# Substitutions in a nanobody against the sulfurtransferase TusB

The surface this nanobody covers on TusB, a sulfurtransferase from unclassified Gammaproteobacteria, is built from short helical stretches and neighboring loops. It mixes exposed leucines, prolines and aromatic rings with acidic side chains and lysines. All structures and binding outcomes here come from computation, and none has been measured.

Target sequence: MILHTINKPEKLLSCTELIEDSDLVLLMEDGVYLANDPIPGVVHALSTDVLARGFKILEKQKTKLIDYKEFVGLTCRADKICAWF

Starting nanobody: DVQLVESGGGLVQPGGSLRLSCAASESDFEYYSRAWYRQGPGEQRELVAVIPAPGRPAYADSVKGRFTISRDNAKNMVYLLMSNLRPEDTAVYYCNRWRGEPWGQGTQVTVSS

Predicted starting complex, target first:
């Protein structure tokens, strides 16, 4: 199980072919702009980055807002971390 | 509920240009990444370009440097400016959310001398 961190929205094409449905995904920094898009895996967004940008995650989306404590939790669960910056 | 109307296709000679337009009847248009796809004869639909809600666009390798995707959130419009067209660009072009459904009718682009 891999934790994919996505820091930029333009990484969308590069990363999605390599993300498996069982993987964890964290949208952070400008990557939070992808929060309403269908991304494979279990998708999370860093709440501070969403708030800082005034971006809206639509209610029907499964993307979960998490804080830094929860982010640390994801890193502990994952076997590897793959960063897309 | 979602309607997608593509327009601007036509017959053009190699090296020519076309500008495609897409009107989307969707209330949360601005919060989704938007994309153009194309389907050639006997082929599967393939991604051409994507523009994130905010952010820089990304392109398929076959069209980099020749095509430009843009969006107008106030008008719920997506555009594809196609330059230096080649016969292999011949296809029906569709717009949608990135990995979205349903599909519109598309607009035919034919590149032939």
């Amino acid at each position: 199980m891999i934790l994919h961190t996505i820091n930029k929205p333009e990484k969308l094409l590069s990363c999605t072919e390599l993300i498996e449905d069982s993987d964890l995904v964290l949208l952070m920094e400008d990557g939070v702009y992808l929060a309403n898009d269908p991304i494979p895996g279990v998708v999370h967004a860093l709440s501070t980055d969403v708030l800082a940008r005034g971006f809206k995650i639509l209610e029907k989306q499964k993307t979960k807002l998490i804080d830094y404590k929860e982010f640390v939790g994801l890193t502990c669960r994952a076997d590897k971390i793959c960063a897309w910056f | 509920d979602v309607q997608l109307v593509e327009s601007g296709g036509g017959l053009v000679q190699p090296g020519g240009s076309l500008r495609l337009s897409c009107a989307a009847s969707e209330s949360d248009f601005e919060y989704y990444s938007r994309a153009w796809y194309r389907q050639g004869p006997g082929e599967q639909r393939e991604l051409v370009a994507v523009i994130p809600a905010p952010g820089r666009p990304a392109y398929a390798d076959s069209v980099k440097g020749r095509f430009t995707i843009s969006r107008d959130n106030a008008k719920n419009m997506v555009y594809l400016l196609m330059s230096n067209l080649r016969p292999e660009d011949t296809a029906v072009y569709y717009c949608n959310r990135w990995r979205g459904e349903p599909w519109g009718q598309g607009t035919q682009v034919t590149v032939s001398s």

Numbering is sequential along each chain, with no antibody scheme applied. Each mutant is built on and compared with the template, the best design so far.

At the start, the binder's CDR1 meets target Asn36, Asp37 and the loop from Phe55 to Lys60. CDR2 covers target Pro9, Glu10, Leu13, Tyr33 and Phe55, while CDR3 reaches target Leu12, Thr16, Glu17 and Pro38.

## Y31F + P52K

Y31F + P52K sharply reduces predicted binding. In the template, binder Tyr31 lies against target Phe55, Lys56 and Leu58, and binder Pro52 against target Pro9. The mutant has no reliable modeled placement, so its contacts are unknown. A charged lysine may suit that nonpolar spot poorly, but the substitutions cannot be judged separately.

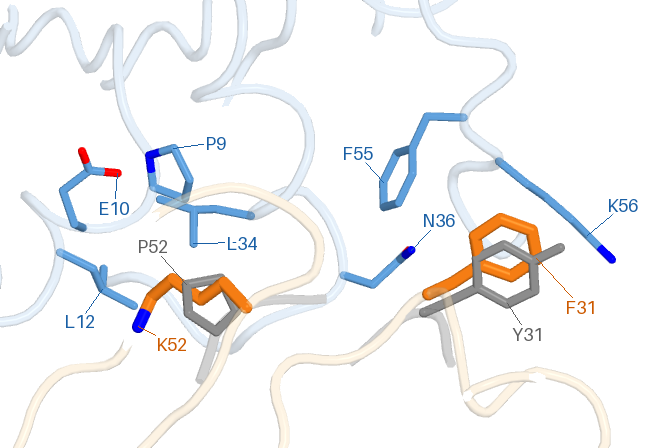
Y31F + P52K near target Pro9, Asn36, Phe55 and Lys56, with old side chains gray, new ones orange and target residues blue. Each close-up shows one of several predicted models, with close polar atoms joined by dashes; the description keeps to bonds found in a majority of the models.

## R56G

Modeling suggests that with R56G the binder retains its affinity. Binder Arg56 rests against target Glu10, and glycine replaces that contact with a backbone hydrogen bond to the same residue. The long side chain appears dispensable here. The template stays as it is.

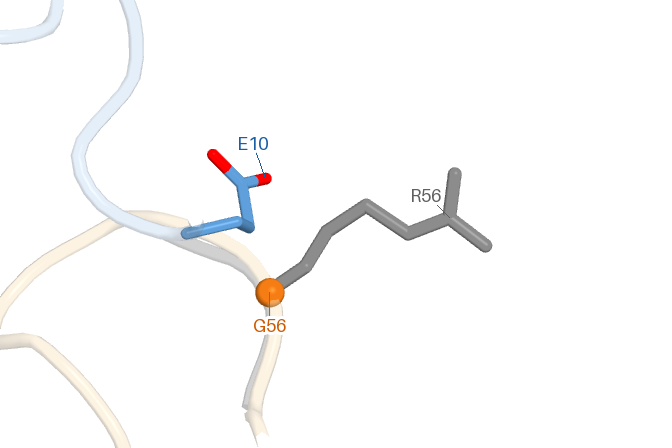
R56G beside target Glu10.

## D28E

D28E is expected to leave the nanobody about as able to bind. Binder residue 28 keeps its negative charge and its contact with target Leu58, so the extra methylene changes little. Binder Ala58 newly touches target Glu10, but the substitution is not kept.

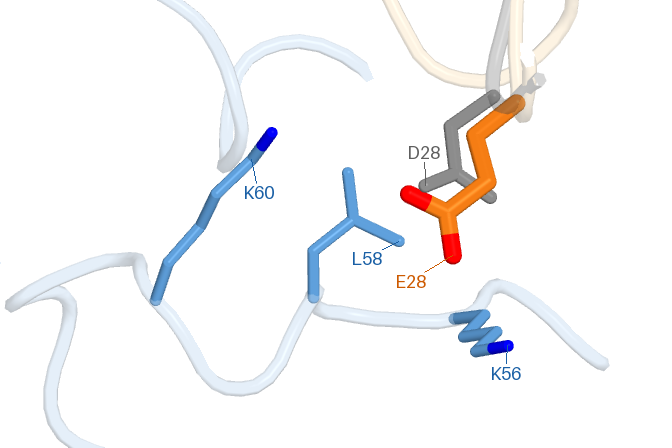
D28E near target Lys56, Leu58 and Lys60.

## S33Q

Scoring S33Q suggests poorer binding. Binder Ser33 hydrogen-bonds to target Asp37 through both backbone and side chain. Glutamine keeps the backbone bond and leans on target Leu34 and Asp37, but loses the side-chain bond. It is probably too long for this close approach.

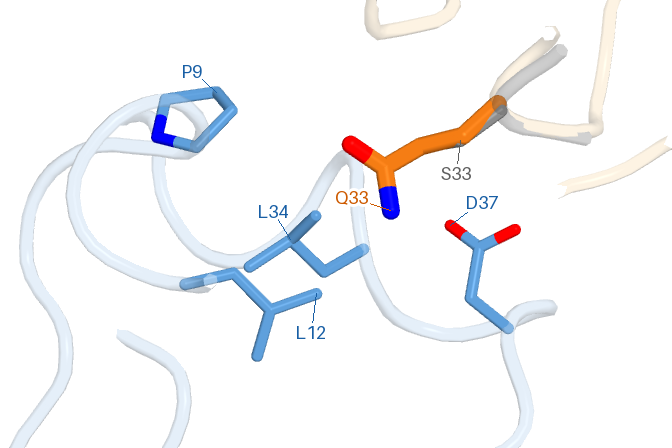
S33Q near target Leu34 and Asp37.

## D28E + Y31G + Y32F

In a word, the prediction for D28E + Y31G + Y32F is worse. Binder Gly31 keeps the backbone hydrogen bond to target Asn36 but has no ring to cover target Phe55, Lys56 and Leu58. Binder Phe32, lacking a hydroxyl, loses the hydrogen bond to target Lys60. An unfavorable approach between binder Arg97 and that lysine also disappears. Since D28E alone is neutral, the tyrosine substitutions are the likelier cause.

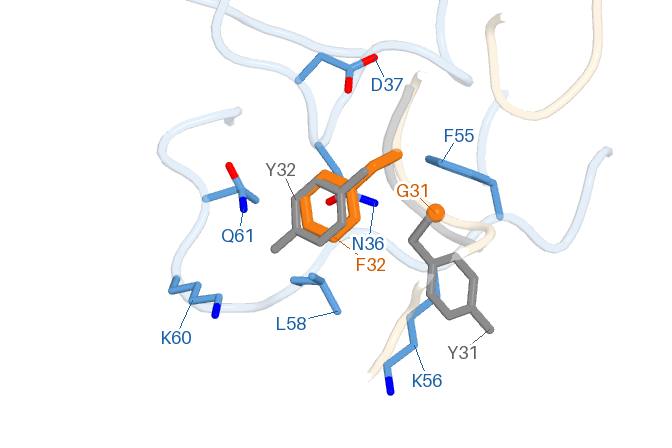
Y31G and Y32F near target Asn36, Phe55, Leu58 and Lys60.

## S33F

The computed effect of S33F is to reduce binding. The binder's new ring reaches target Pro9, Leu12, Leu34 and Asp37, but as with glutamine, only the backbone hydrogen bond to Asp37 survives. Added contact does not guarantee a better fit, and bulk here may crowd the interface.

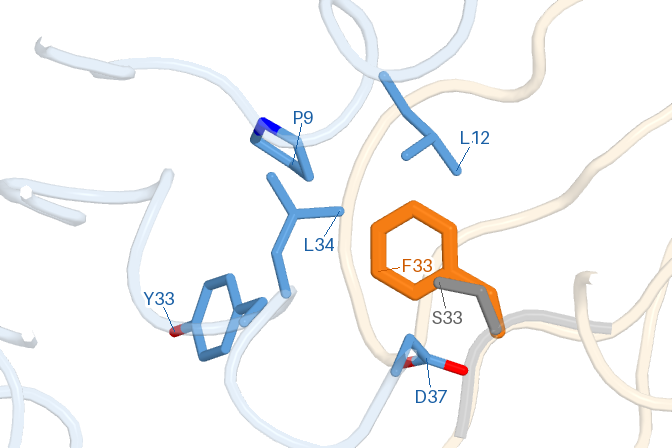
S33F among target Pro9, Leu12, Leu34 and Asp37.

## Y31L + S33K + V50L

Modeling suggests that with Y31L + S33K + V50L the binder loses much of its affinity. The substitutions remove the Tyr31 ring, replace Ser33, and enlarge Val50, which sits against target Leu13. Lysine could in principle pair with target Asp37, but the modeled complex is too uncertain to show this or to explain the loss.

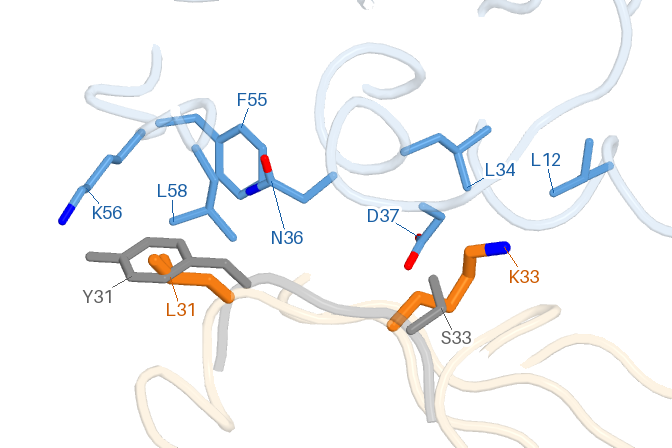
Y31L and S33K near target Asn36, Asp37, Phe55 and Leu58.

## D28Y + P52V + Y59W

D28Y + P52V + Y59W is expected to leave the nanobody better able to bind. Binder Val52 keeps proline's contact with target Pro9 and extends to target Leu12 and Leu34, nonpolar partners that suit its branched side chain. Binder Tyr28 still meets target Leu58, and Trp59, like the tyrosine it replaces, only grazes target Leu13. Binder Arg56 also gains a salt bridge to target Asp30. No single substitution can take the credit, and all three enter the template.

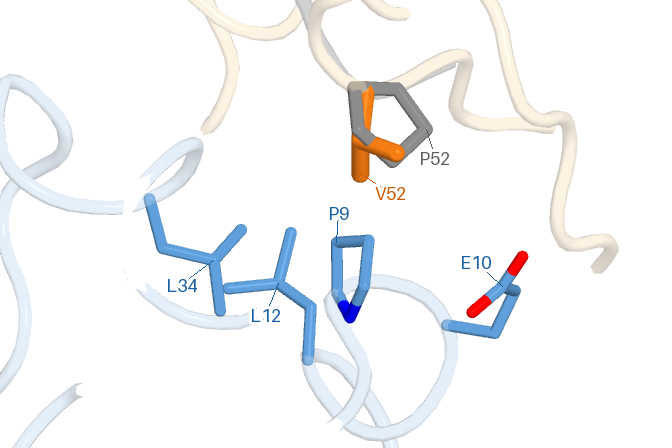
P52V near target Pro9, Leu12 and Leu34.

## Y31A + Y32M

Scoring Y31A + Y32M suggests weaker binding. Binder Ala31 holds the backbone bond to target Asn36 but gives up target Phe55, Lys56 and Leu58. Binder Met32 only brushes target Asn36, Asp37 and Leu58, whereas tyrosine sits firmly on Asn36 and Leu58. The broad aromatic rings seem hard to replace.

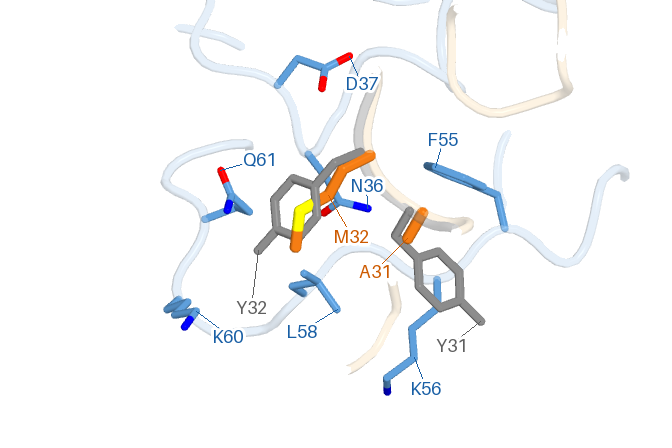
Y31A + Y32M near target Asn36, Phe55, Lys56 and Leu58.

## R99W

The predicted verdict on R99W is much worse. In this template binder Arg99 lies against target Pro38. Tryptophan keeps that contact and adds target Thr16, while neighboring binder Trp98 trades target Pro38 for Leu34. The new ring may displace Trp98, and it removes a positive charge near target Glu17, the arginine's salt-bridge partner in the starting design.

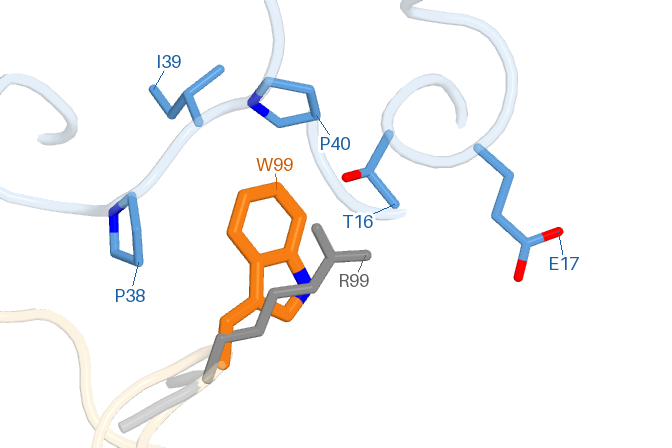
R99W near target Thr16, Glu17 and Pro38.

## S33V + P54M

S33V + P54M does essentially nothing to predicted binding. Binder Val33 loses the side-chain hydrogen bond to target Asp37 but keeps the backbone one and touches target Leu12. Binder Met54 adds target Phe55 to proline's contact with target Tyr33. A compact residue may be tolerable at position 33, or the methionine may offset a loss. Neither is carried forward.

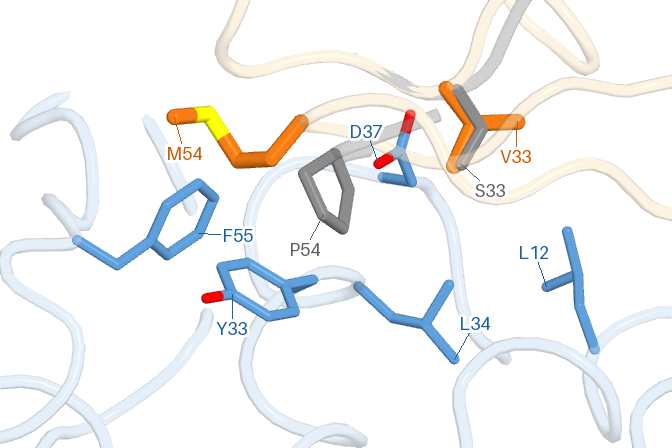
S33V + P54M near target Leu12, Tyr33, Asp37 and Phe55.

## Y31F + V52L + P57Q

Modeling suggests that with Y31F + V52L + P57Q the binder loses affinity. Binder Phe31 preserves the tyrosine's contacts, and position 57 stays at the fringe of target Glu10. Binder Leu52 exchanges target Leu34 for Glu10, and binder Val50 loses target Leu13. The larger leucine may unsettle CDR2, though a cost from the missing hydroxyl at 31 cannot be excluded.

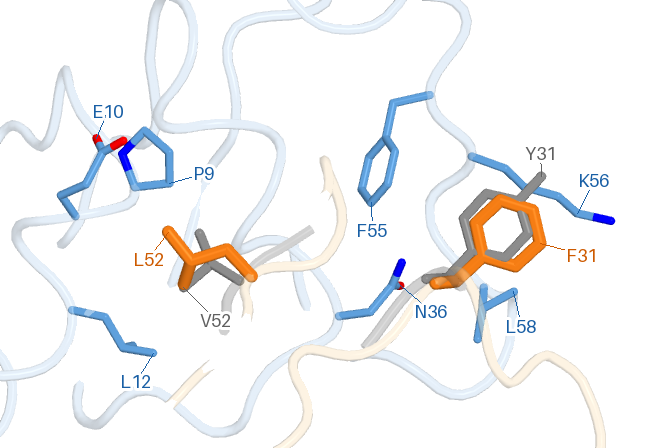
Y31F and V52L near target Pro9, Glu10, Phe55 and Leu58.

## P54G

P54G is expected to make the nanobody a better binder. Binder Pro54 presses against target Tyr33, which glycine hardly reaches. Elsewhere, binder Val50 gains target Leu12, Arg56 gains target Pro9, and Trp98 gains target Ile39. Replacing a rigid ring with a flexible residue plausibly lets the binder settle more closely. Gly54 joins the template.

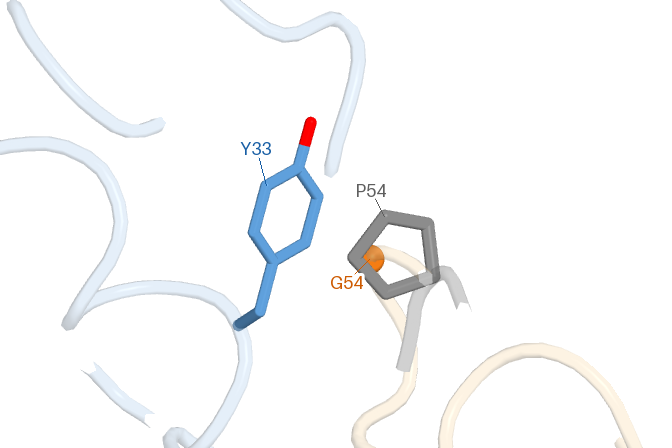
P54G beside target Tyr33.

## Y31E + Y32F + R99K

Scoring Y31E + Y32F + R99K suggests poorer binding. Binder Phe32 and Lys99 preserve the template's contacts, with target Asn36 and Leu58 and with target Pro38, respectively. Binder Glu31 keeps only the backbone bond to Asn36. The visible loss is again the ring over target Phe55, Lys56 and Leu58, a largely nonpolar seat ill suited to a carboxylate.

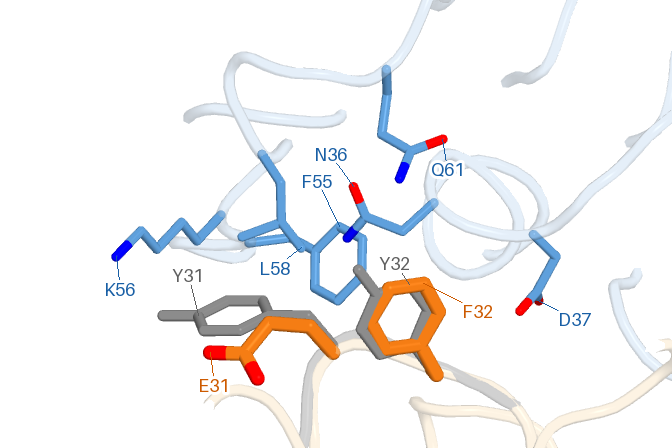
Y31E and Y32F near target Asn36, Phe55, Lys56 and Leu58.

## Y28L + S33R + P57K

Put briefly, Y28L + S33R + P57K is predicted to be far worse. Binder Leu28 still meets target Leu58, and Lys57 remains peripheral. Binder Arg33 loses serine's side-chain bond and forms no salt bridge with target Asp37. Binder Val50 also loses target Leu12, and Val52 loses target Tyr33 and Leu34, as though the long arginine were propping the surfaces apart.

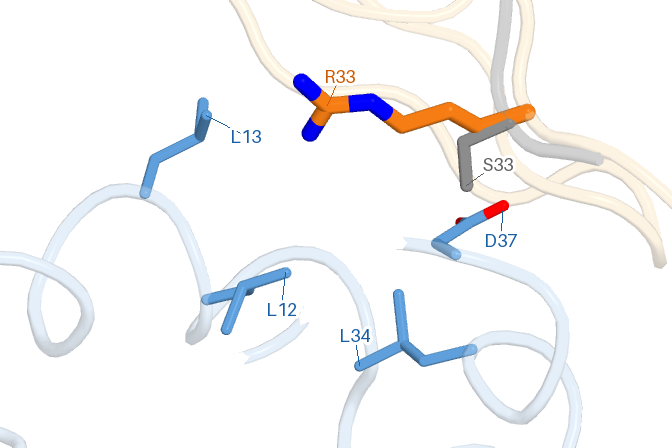
S33R near target Leu12, Leu34 and Asp37.

## Y31F + Y32L + A53S

Y31F + Y32L + A53S greatly reduces computed binding. Binder residues 31 and 32 both lose target Leu58. Binder Ser53 swaps alanine's nonpolar contact with target Tyr33 for a hydrogen bond to its backbone, while binder Val50 loses target Leu12 and Trp98 loses target Ile39. The new bond apparently cannot make up for this widespread loosening.

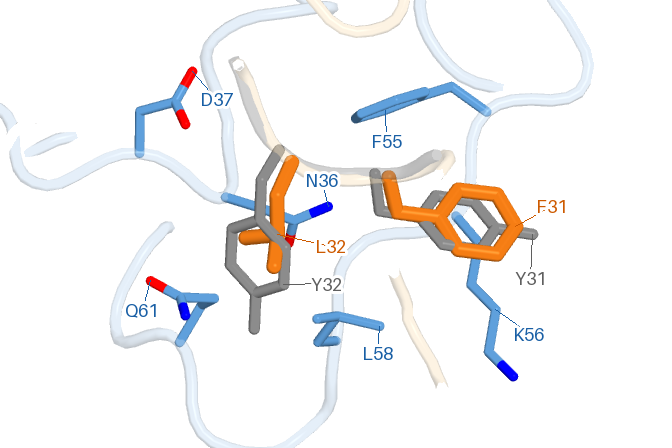
Y31F and Y32L near target Asn36, Phe55 and Leu58.

## Y31H + S33H + G54F

Modeling suggests that with Y31H + S33H + G54F the binder suffers a large loss of affinity. The mutant shrinks the ring facing target Phe55 and adds rings beside target Asp37 and Tyr33. Crowding would fit the earlier results at binder position 33, but no trustworthy complex emerges to confirm it.

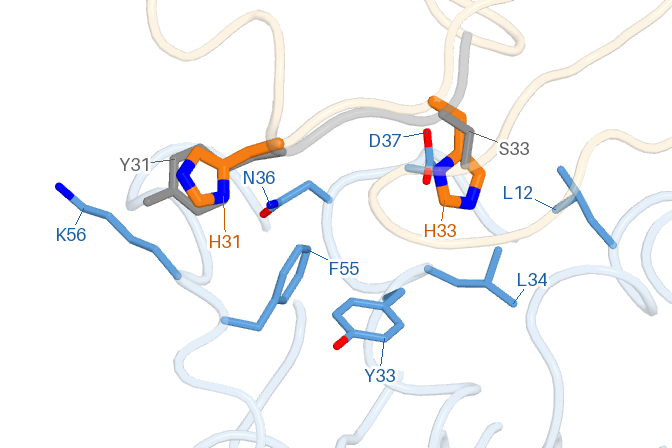
Y31H and S33H near target Asn36, Asp37 and Phe55.

## Y28E + V52P

Y28E + V52P is expected to leave the nanobody better able to bind. Binder Glu28 keeps the contact with target Leu58. The restored binder Pro52 touches only target Pro9, giving up valine's contacts with target Tyr33 and Leu34. Binder Arg56 loses target Pro9, and Trp98 loses target Asp37. These contacts do not explain the gain, although proline may usefully stiffen a loop that now contains Gly54. Both substitutions are kept.

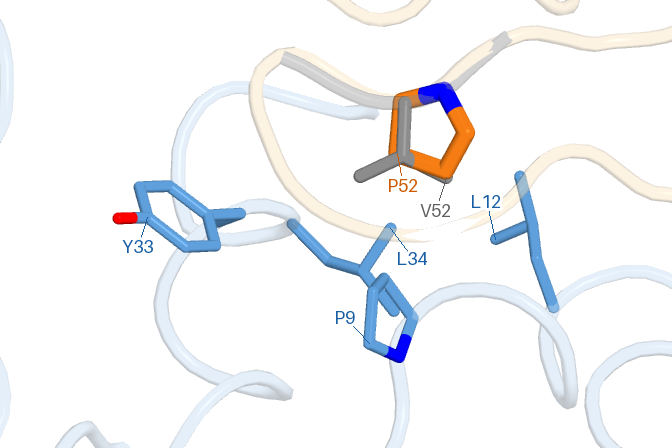
V52P near target Pro9, Tyr33 and Leu34.

## The resulting design

The best design differs from the start by D28E + P54G + Y59W. It is predicted to bind far better than the starting nanobody, and its interface is modeled with confidence. Only P54G shows a benefit when tested alone.

Final nanobody: DVQLVESGGGLVQPGGSLRLSCAASESEFEYYSRAWYRQGPGEQRELVAVIPAGGRPAWADSVKGRFTISRDNAKNMVYLLMSNLRPEDTAVYYCNRWRGEPWGQGTQVTVSS

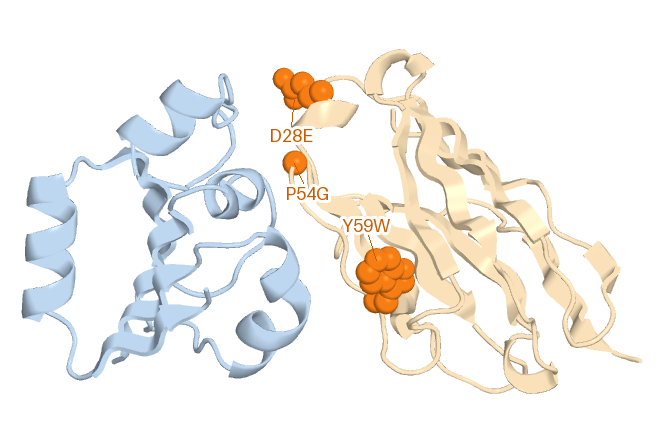
The final complex, with the target pale blue, the binder pale orange and side chains that differ from the start as orange spheres.

## What this target wants from a binder

In CDR1, the predictions favor tyrosines at binder positions 31 and 32, covering target Asn36, Phe55, Lys56 and Leu58 and hydrogen-bonding to Lys60. Every mutant that replaces them fares worse, although always alongside other substitutions. Position 33 favors a small residue, with serine best supported for its hydrogen bonds to target Asp37. Position 28 is more tolerant and ends as glutamate.

In CDR2, the models favor compact nonpolar residues at binder positions 50, 52 and 53, facing target Leu12, Leu13, Pro9 and Phe55, together with glycine at 54. Binder Trp59 is retained without proof of its own contribution. In CDR3, binder Trp98 spans target Leu12, Leu13, Thr16, Pro38 and Ile39, while Arg99 pairs with target Glu17.

The predictions argue against long or bulky side chains at binder position 33, stripping the rings from 31 and 32, and tryptophan at 99. Across this surface, they reward a close overall fit more than added side-chain contact.